# Mutating an antibody Fv against a bacterial nucleotidyltransferase family protein

Target sequence: MNLMKILQNKKEEILSIAQSHGAISLRLFGSLARGDDHPESDIDFLVEMEPGRSLLDLIAMKHEIEDLIHKKVDVLTEQALSPYIRKDVLRDSIAL

Starting Fv: VH: EVKLVESEGGLVQPGSSMKFSCTASGFRFKVRDMAWVRQVPGKGLEWVANIGGLSGGTDYLDSLKSRFIISRDNAKNILYLQMSSLKSEDTATYYCARLSVSGAFEYWGQGTTLTVSS VL: DIVMTQSQKFMSTSVGDRVSVTCKASQNIDDDLAWYQQKPGQSPKALIYSASERFSGVPDRFTGSGSGTDFTLTINNVQSEDLAYFCQQSYDDQLTFGGGTKLEIK

A model of the two together, with the target as the first chain:
Amino acid sequence: MNLMKILQNKKEEILSIAQSHGAISLRLFGSLARGDDHPESDIDFLVEMEPGRSLLDLIAMKHEIEDLIHKKVDVLTEQALSPYIRKDVLRDSIAL
Amino acid sequence: EVKLVESEGGLVQPGSSMKFSCTASGFRFKVRDMAWVRQVPGKGLEWVANIGGLSGGTDYLDSLKSRFIISRDNAKNILYLQMSSLKSEDTATYYCARLSVSGAFEYWGQGTTLTVSS
Amino acid sequence: DIVMTQSQKFMSTSVGDRVSVTCKASQNIDDDLAWYQQKPGQSPKALIYSASERFSGVPDRFTGSGSGTDFTLTINNVQSEDLAYFCQQSYDDQLTFGGGTKLEIK
Repeated sequence: MNLMKILQNKKEEILSIAQSHGAISLRLFGSLARGDDHPESDIDFLVEMEPGRSLLDLIAMKHEIEDLIHKKVDVLTEQALSPYIRKDVLRDSIAL
Repeated sequence: EVKLVESEGGLVQPGSSMKFSCTASGFRFKVRDMAWVRQVPGKGLEWVANIGGLSGGTDYLDSLKSRFIISRDNAKNILYLQMSSLKSEDTATYYCARLSVSGAFEYWGQGTTLTVSS
Repeated sequence: DIVMTQSQKFMSTSVGDRVSVTCKASQNIDDDLAWYQQKPGQSPKALIYSASERFSGVPDRFTGSGSGTDFTLTINNVQSEDLAYFCQQSYDDQLTFGGGTKLEIK
């Protein structure tokens, strides 16, 4: 099963998990967002977090989504992106 | 720790109805697909039904879909199996299970025994 | 329905051995296969999903292989106790299990 199909099948569950850990929005970026992913690609999420959330919320979100879909996941905020790539990532990101 | 605890089993007569419950803890129940699997004495395992987390969509073993109803209460973290028109061949240990996206049963309760005796 | 056949119902072995448990599907199921272990008096425990992927916490002495119709669970360094192993397909909407293979430890 390809990565985008997995995400589409579990979209509501992924969004519910993210929301429970304080996510205001959740977007895809990286190879999956560009359409050049392969079966072993990580799934990269860009998240906007409500105020007062910590790195522990991101770690919990990552682990819970990985446990749900059995695929490696990275979860980053805009602030965690390198300044050198931030504009490109934001431009190319797609809504889940 | 993921924990699944089935309600107490029983001995019933053919034609009776019975309802099992399964209380889940240690994970976010409402986002996980859940299932019932049974083990007939001296035989292998048989899948009974599954139910989607947020979708609530159900699938059944074709031979059981007229008599068995799977349901869930996401507010209470309880999975149910309603069984009607019970037959002797429904005698089995019934397991509550968490279903993975790959279609595997990744966590199992300790099981509860239904005996349907004539 | 897709019939899952485990042709060896019983297998004799010794602690420390390498054992291979086989499972055959009546049609192609790609890699949509799981393996379970069941100890006497206990519920099943998931070992392998997607034919070859170990669930978290499963020791690497358990190795799944195969695709299509022929699948193998290889158990290195067999441990003491009577154990049963079941395969299960998830290719279609009627999930089915193999009949099981019981290891008899000498």

Residues are numbered sequentially along each chain, without an antibody numbering scheme. All structures and binding effects here are model predictions, and experiments might show otherwise.

The site is mostly helical. One stretch of the target presents K10, E12, E13, I17, S20 and H21, and another presents E64, D67, L68 and I69, followed by H70 in a loop. The heavy-chain CDRs span both stretches, while the light chain meets the target at H70. Each candidate is made from, and compared with, the best design so far, called the parent sequence.

## Heavy-chain L54E + V101Y

With L54E + V101Y, the Fv is predicted to bind far worse. Heavy-chain L54 in CDR-H2 originally rests against target E12 and E13, and V101 in CDR-H3 against target K10 and I69. The candidate cannot be placed reliably on the target. Glutamate may be repelled by the acidic pair, and tyrosine may be too large, but the effects cannot be separated.

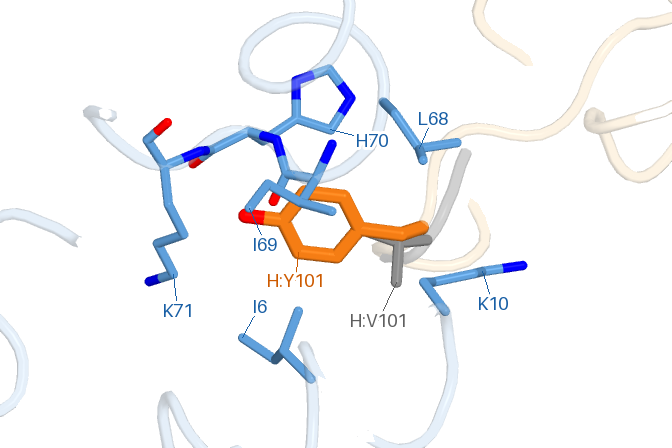
Heavy-chain V101Y overlaid on the parent pose, with the old side chain gray, the new one orange and target residues, including K10 and I69, blue. Each close-up shows one of several predicted models, with close polar atoms joined by dashes; only those that persist from model to model count as bonds in the text.

## Light-chain Q94P

Q94P is predicted to improve binding and enters the parent sequence. Neither glutamine nor proline at this CDR-L3 position makes a lasting contact with the target, so contacts do not explain the gain. Proline restricts the backbone and might steady the loop.

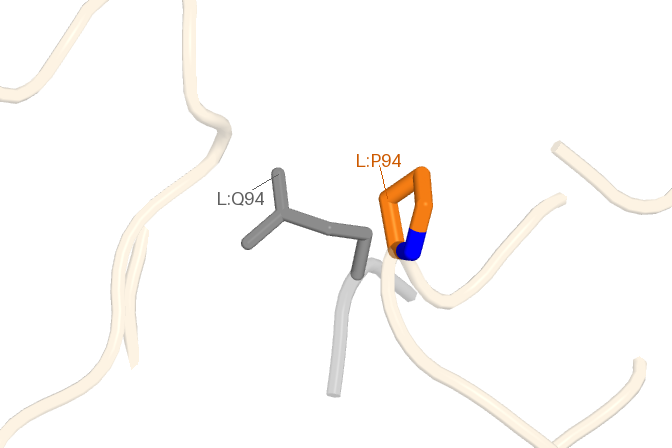
Light-chain Q94P, with no target residue near enough to draw.

## Heavy-chain L54Y

Computed binding goes down sharply with L54Y. Leucine lies against target E12 and E13, whereas the tyrosine candidate has no dependable binding pose. Glutamates offer methylene groups for nonpolar packing, and a rigid aromatic ring may fit them less well than leucine does.

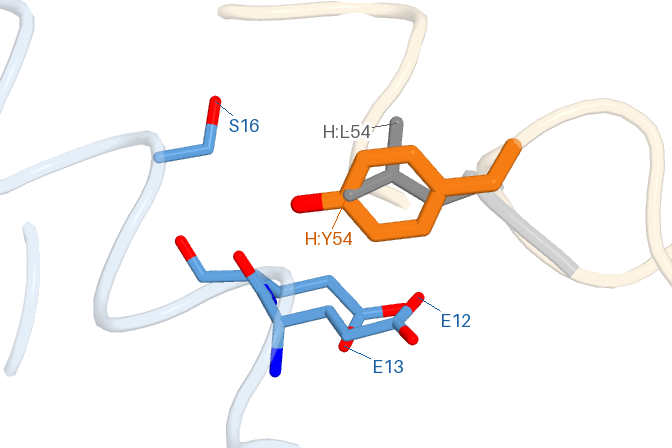
Heavy-chain L54Y overlaid on the parent pose beside target E12, E13 and S16.

## Heavy-chain D33Y + light-chain Y49Q

D33Y + Y49Q is predicted to be very harmful. In the parent sequence, heavy-chain D33 in CDR-H1 forms a salt bridge with target K10, and light-chain framework residue Y49 leans on target H70. The mutations remove a charge and an aromatic contact surface, leaving the pose uncertain. Either loss could be responsible.

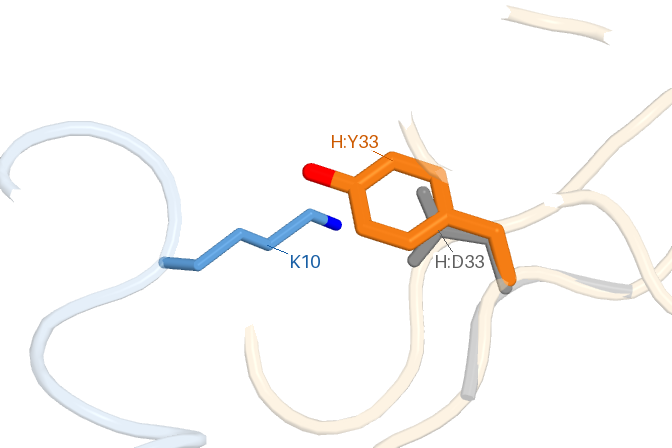
Heavy-chain D33Y superimposed on the parent pose near target K10.

## Heavy-chain D33N

D33N alone ranks far lower than the parent sequence. Asparagine is about the size of aspartate but cannot form the salt bridge with target K10, and no reliable pose emerges. This suggests that the negative charge itself matters.

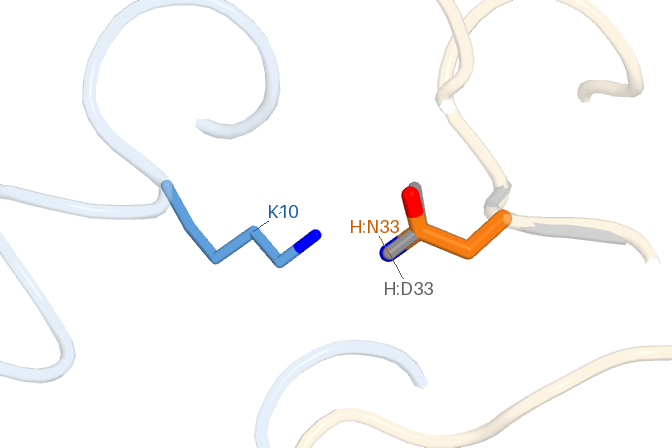
Heavy-chain D33N and target K10, shown in the parent pose.

## Heavy-chain V31I + V101K

V31I + V101K is predicted to impair binding severely. Heavy-chain V31 in CDR-H1 normally touches target E13 and I17, and heavy-chain V101 touches target K10 and I69. The new contacts cannot be assigned with confidence. A lysine beside target K10 could cause repulsion, although the larger isoleucine may also contribute.

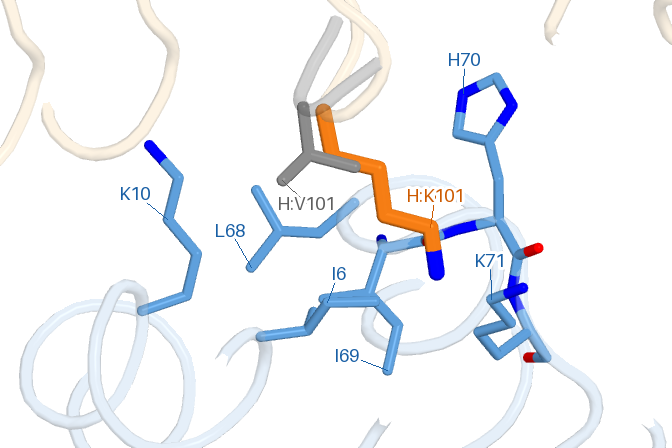
Heavy-chain V101K overlaid on the parent pose among target I6, K10, L68 and I69.

## Heavy-chain L54F + light-chain F55A

The L54F + F55A candidate is predicted to bind much worse. Its pose is unresolved. Phenylalanine, like tyrosine before it, puts a ring where leucine meets target E12 and E13. Meanwhile, alanine removes the CDR-L2 ring that lies against target H70. Crowding at one site and lost packing at the other are both plausible.

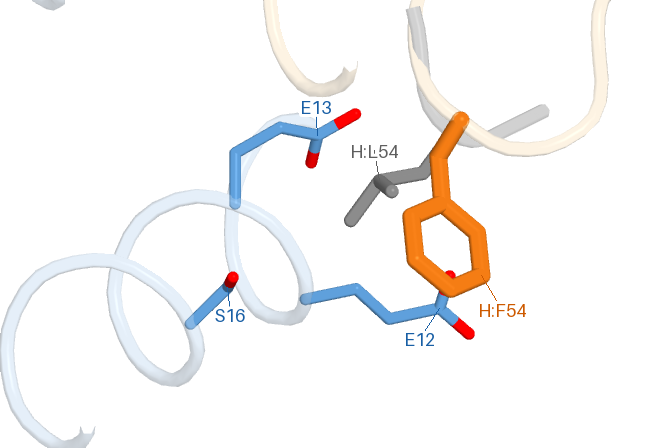
Heavy-chain L54F superimposed on the parent pose near target E12, E13 and S16.

## Light-chain Y49L + E53Y

Computed binding goes up with Y49L + E53Y, and both mutations are carried forward. Leucine preserves the contact with target H70. In CDR-L2, E53 has no persistent partner on the target, but its replacement tyrosine also reaches H70. Elsewhere, heavy-chain V101 gains packing against target L68, and heavy-chain R32 loses packing against target D67. Fuller enclosure of the histidine may explain the gain, though neither mutation is tested alone.

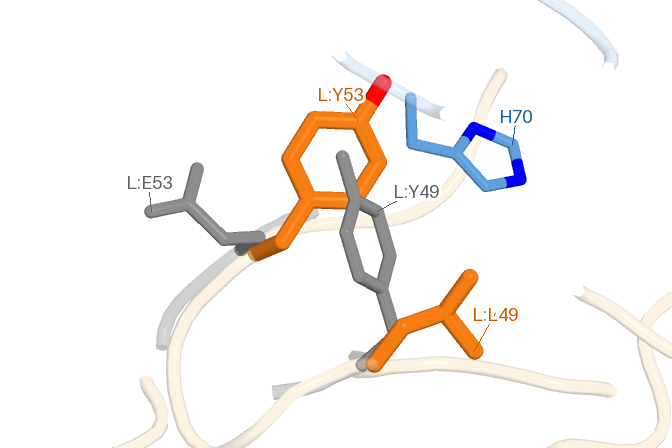
Light-chain Y49L + E53Y beside target H70.

## Heavy-chain V31A + light-chain F55L

V31A + F55L ranks far lower. Both side chains shrink: the heavy-chain valine that meets target E13 and I17, and the light-chain phenylalanine that meets target H70. No trustworthy pose remains, possibly because the smaller residues leave gaps.

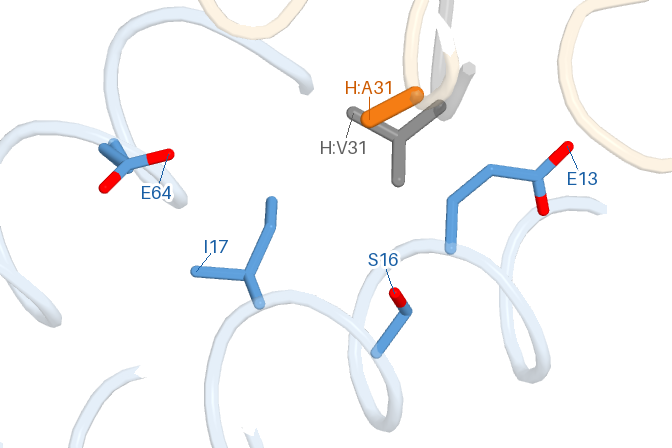
Heavy-chain V31A with target E13, S16, I17 and E64.

## Heavy-chain R28L + E106D

R28L + E106D is predicted to be strongly harmful. Heavy-chain R28 in CDR-H1 hydrogen-bonds to target S20 and both packs and forms a salt bridge with target E64. Leucine instead touches target I17. In CDR-H3, E106 hydrogen-bonds to target H70, which the shorter aspartate scarcely reaches. Heavy-chain V101 also loses contact with target L68. The new nonpolar contact apparently cannot offset these losses.

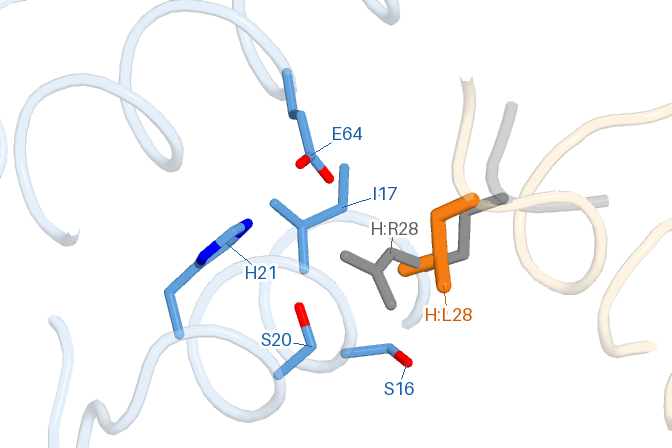
Heavy-chain R28L with target I17, S20, H21 and E64.

## Heavy-chain V101H + light-chain Y53R

Computed binding falls steeply with V101H + Y53R. In the parent sequence, the valine fits against target K10, L68 and I69, and the tyrosine against target H70. The candidate has no well-defined pose. Histidine may be too bulky or polar for the valine's site, but arginine could share the blame.

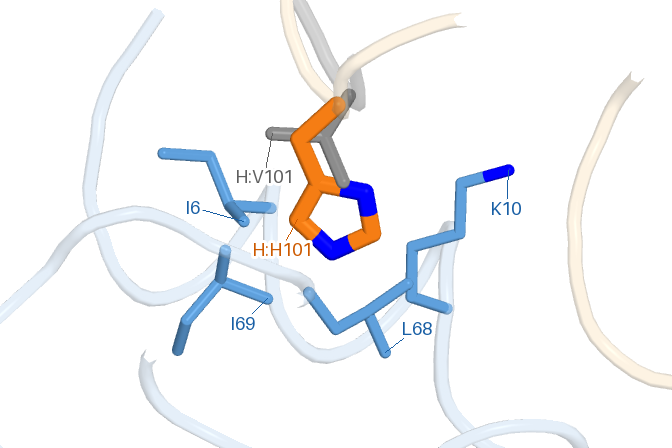
Heavy-chain V101H overlaid on the parent pose near target I6, K10, L68 and I69.

## Heavy-chain V31I + light-chain Y53L

V31I + Y53L is predicted to bind worse. Isoleucine keeps the contacts with target E13 and I17, and leucine still touches target H70. However, heavy-chain R32 loses its hydrogen bond to the backbone of target D67, perhaps through a small shift in fit. Since V31I allows a pose here, V101K seems the likelier cause of the earlier large drop, although the parent sequences differ.

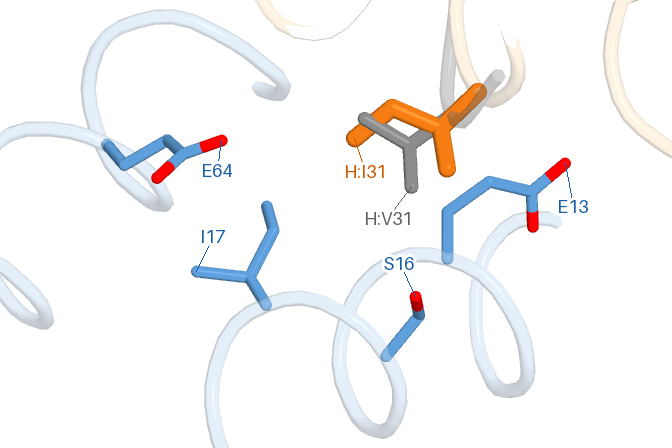
Heavy-chain V31I beside target E13, S16, I17 and E64.

## Heavy-chain R32Y + G57D

R32Y + G57D is predicted to be helpful, and this candidate becomes the parent sequence. Heavy-chain R32 in CDR-H1 forms a salt bridge and a backbone hydrogen bond with target D67 and rests on target L68. Tyrosine gives up the salt bridge, keeps the packing and hydrogen-bonds to the backbones of both residues. Position 57 in CDR-H2 has no stable target contact before or after.

Other contacts disappear: the salt bridge from heavy-chain R98 to target D67, and the packing of heavy-chain R28 and V101 against target E64 and L68, respectively. The added backbone bond may outweigh these losses, but an indirect effect of G57D remains possible.

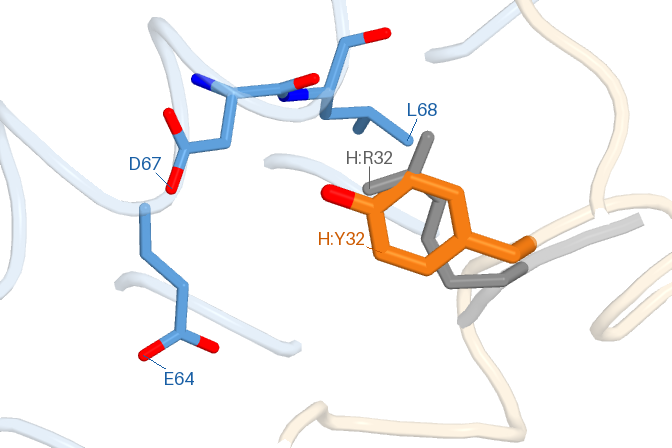
Heavy-chain R32Y with target E64, D67 and L68.

## Heavy-chain R28A

R28A is predicted to impair binding greatly. The hydrogen bond to target S20 and the salt bridge to target E64 vanish, and alanine only grazes E64. Together with the R28L candidate, this suggests that the position needs a long, positively charged hydrogen-bond donor.

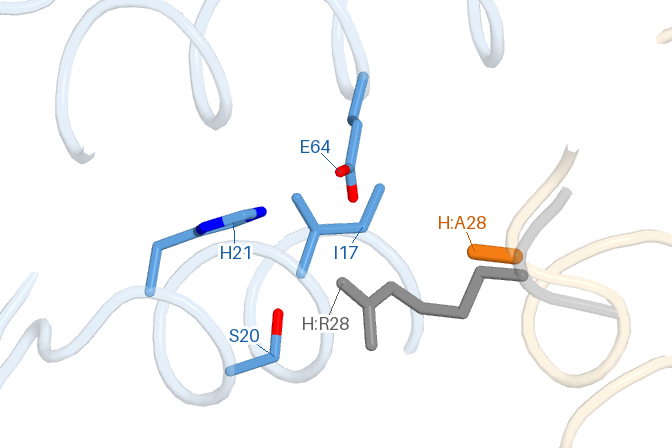
Heavy-chain R28A near target I17, S20, H21 and E64.

## Light-chain Y53R

Y53R ranks lower and is not kept. Tyrosine lies against target H70, whereas arginine loses that contact and sits near the positive charge of target K71. Lost packing and repulsion probably both contribute. The predicted drop is smaller than with heavy-chain V101H + light-chain Y53R, which hints that V101H adds harm of its own, although the parent sequences differ.

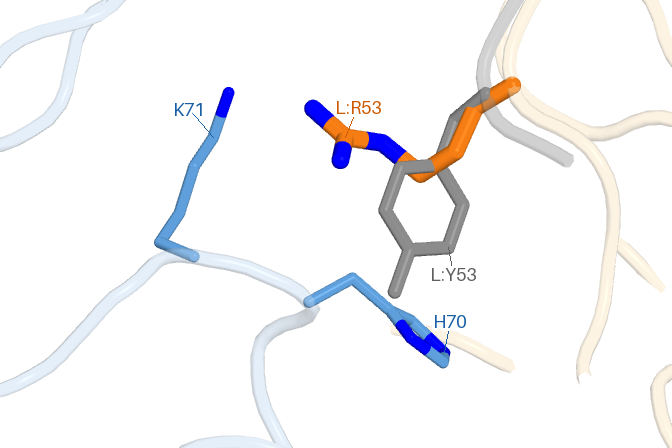
Light-chain Y53R with target H70 and K71.

## The resulting design

The best design combines heavy-chain R32Y + G57D with light-chain Y49L + E53Y + Q94P. It is predicted to bind far better than the starting Fv, and its interface is modelled with confidence.

Final Fv: VH: EVKLVESEGGLVQPGSSMKFSCTASGFRFKVYDMAWVRQVPGKGLEWVANIGGLSGDTDYLDSLKSRFIISRDNAKNILYLQMSSLKSEDTATYYCARLSVSGAFEYWGQGTTLTVSS VL: DIVMTQSQKFMSTSVGDRVSVTCKASQNIDDDLAWYQQKPGQSPKALILSASYRFSGVPDRFTGSGSGTDFTLTINNVQSEDLAYFCQQSYDDPLTFGGGTKLEIK

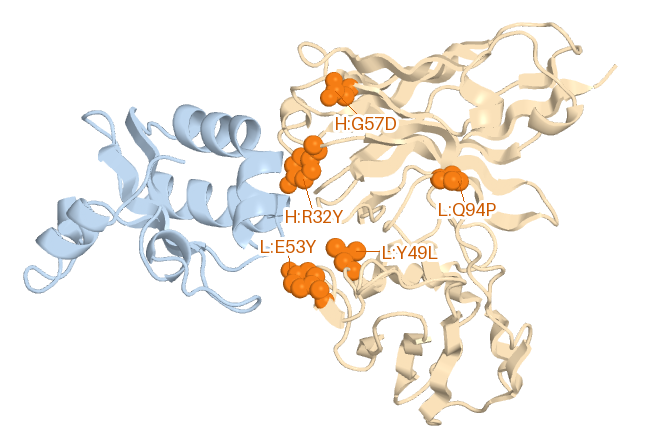
The whole final complex, with the target pale blue, the Fv pale orange and the mutated side chains as orange spheres.

## What this target wants from a binder

The predictions favor complementary charges in CDR-H1: heavy-chain R28 for target S20 and E64, and heavy-chain D33 for target K10, even with target E13 nearby. Salt bridges to target D67 appear dispensable in a design where heavy-chain Y32 bonds to the backbone of target D67 and L68.

For packing, they favor aliphatic side chains of the original size: heavy-chain V31 against target E13 and I17, heavy-chain L54 against target E12 and E13, and heavy-chain V101 against target K10 and I69. Target H70 is best served by nonpolar and aromatic neighbors, light-chain L49, Y53 and F55, with a hydrogen bond from heavy-chain E106. Light-chain P94 is predicted to help without a lasting contact.

The clearest things to avoid are removing the charge of heavy-chain R28 or D33, placing an aromatic ring at heavy-chain position 54, and putting a positive charge at light-chain position 53, near target K71. Resizing heavy-chain V31, enlarging heavy-chain V101, shortening heavy-chain E106 and shrinking light-chain F55 also look unfavorable, though that evidence comes only from paired mutations.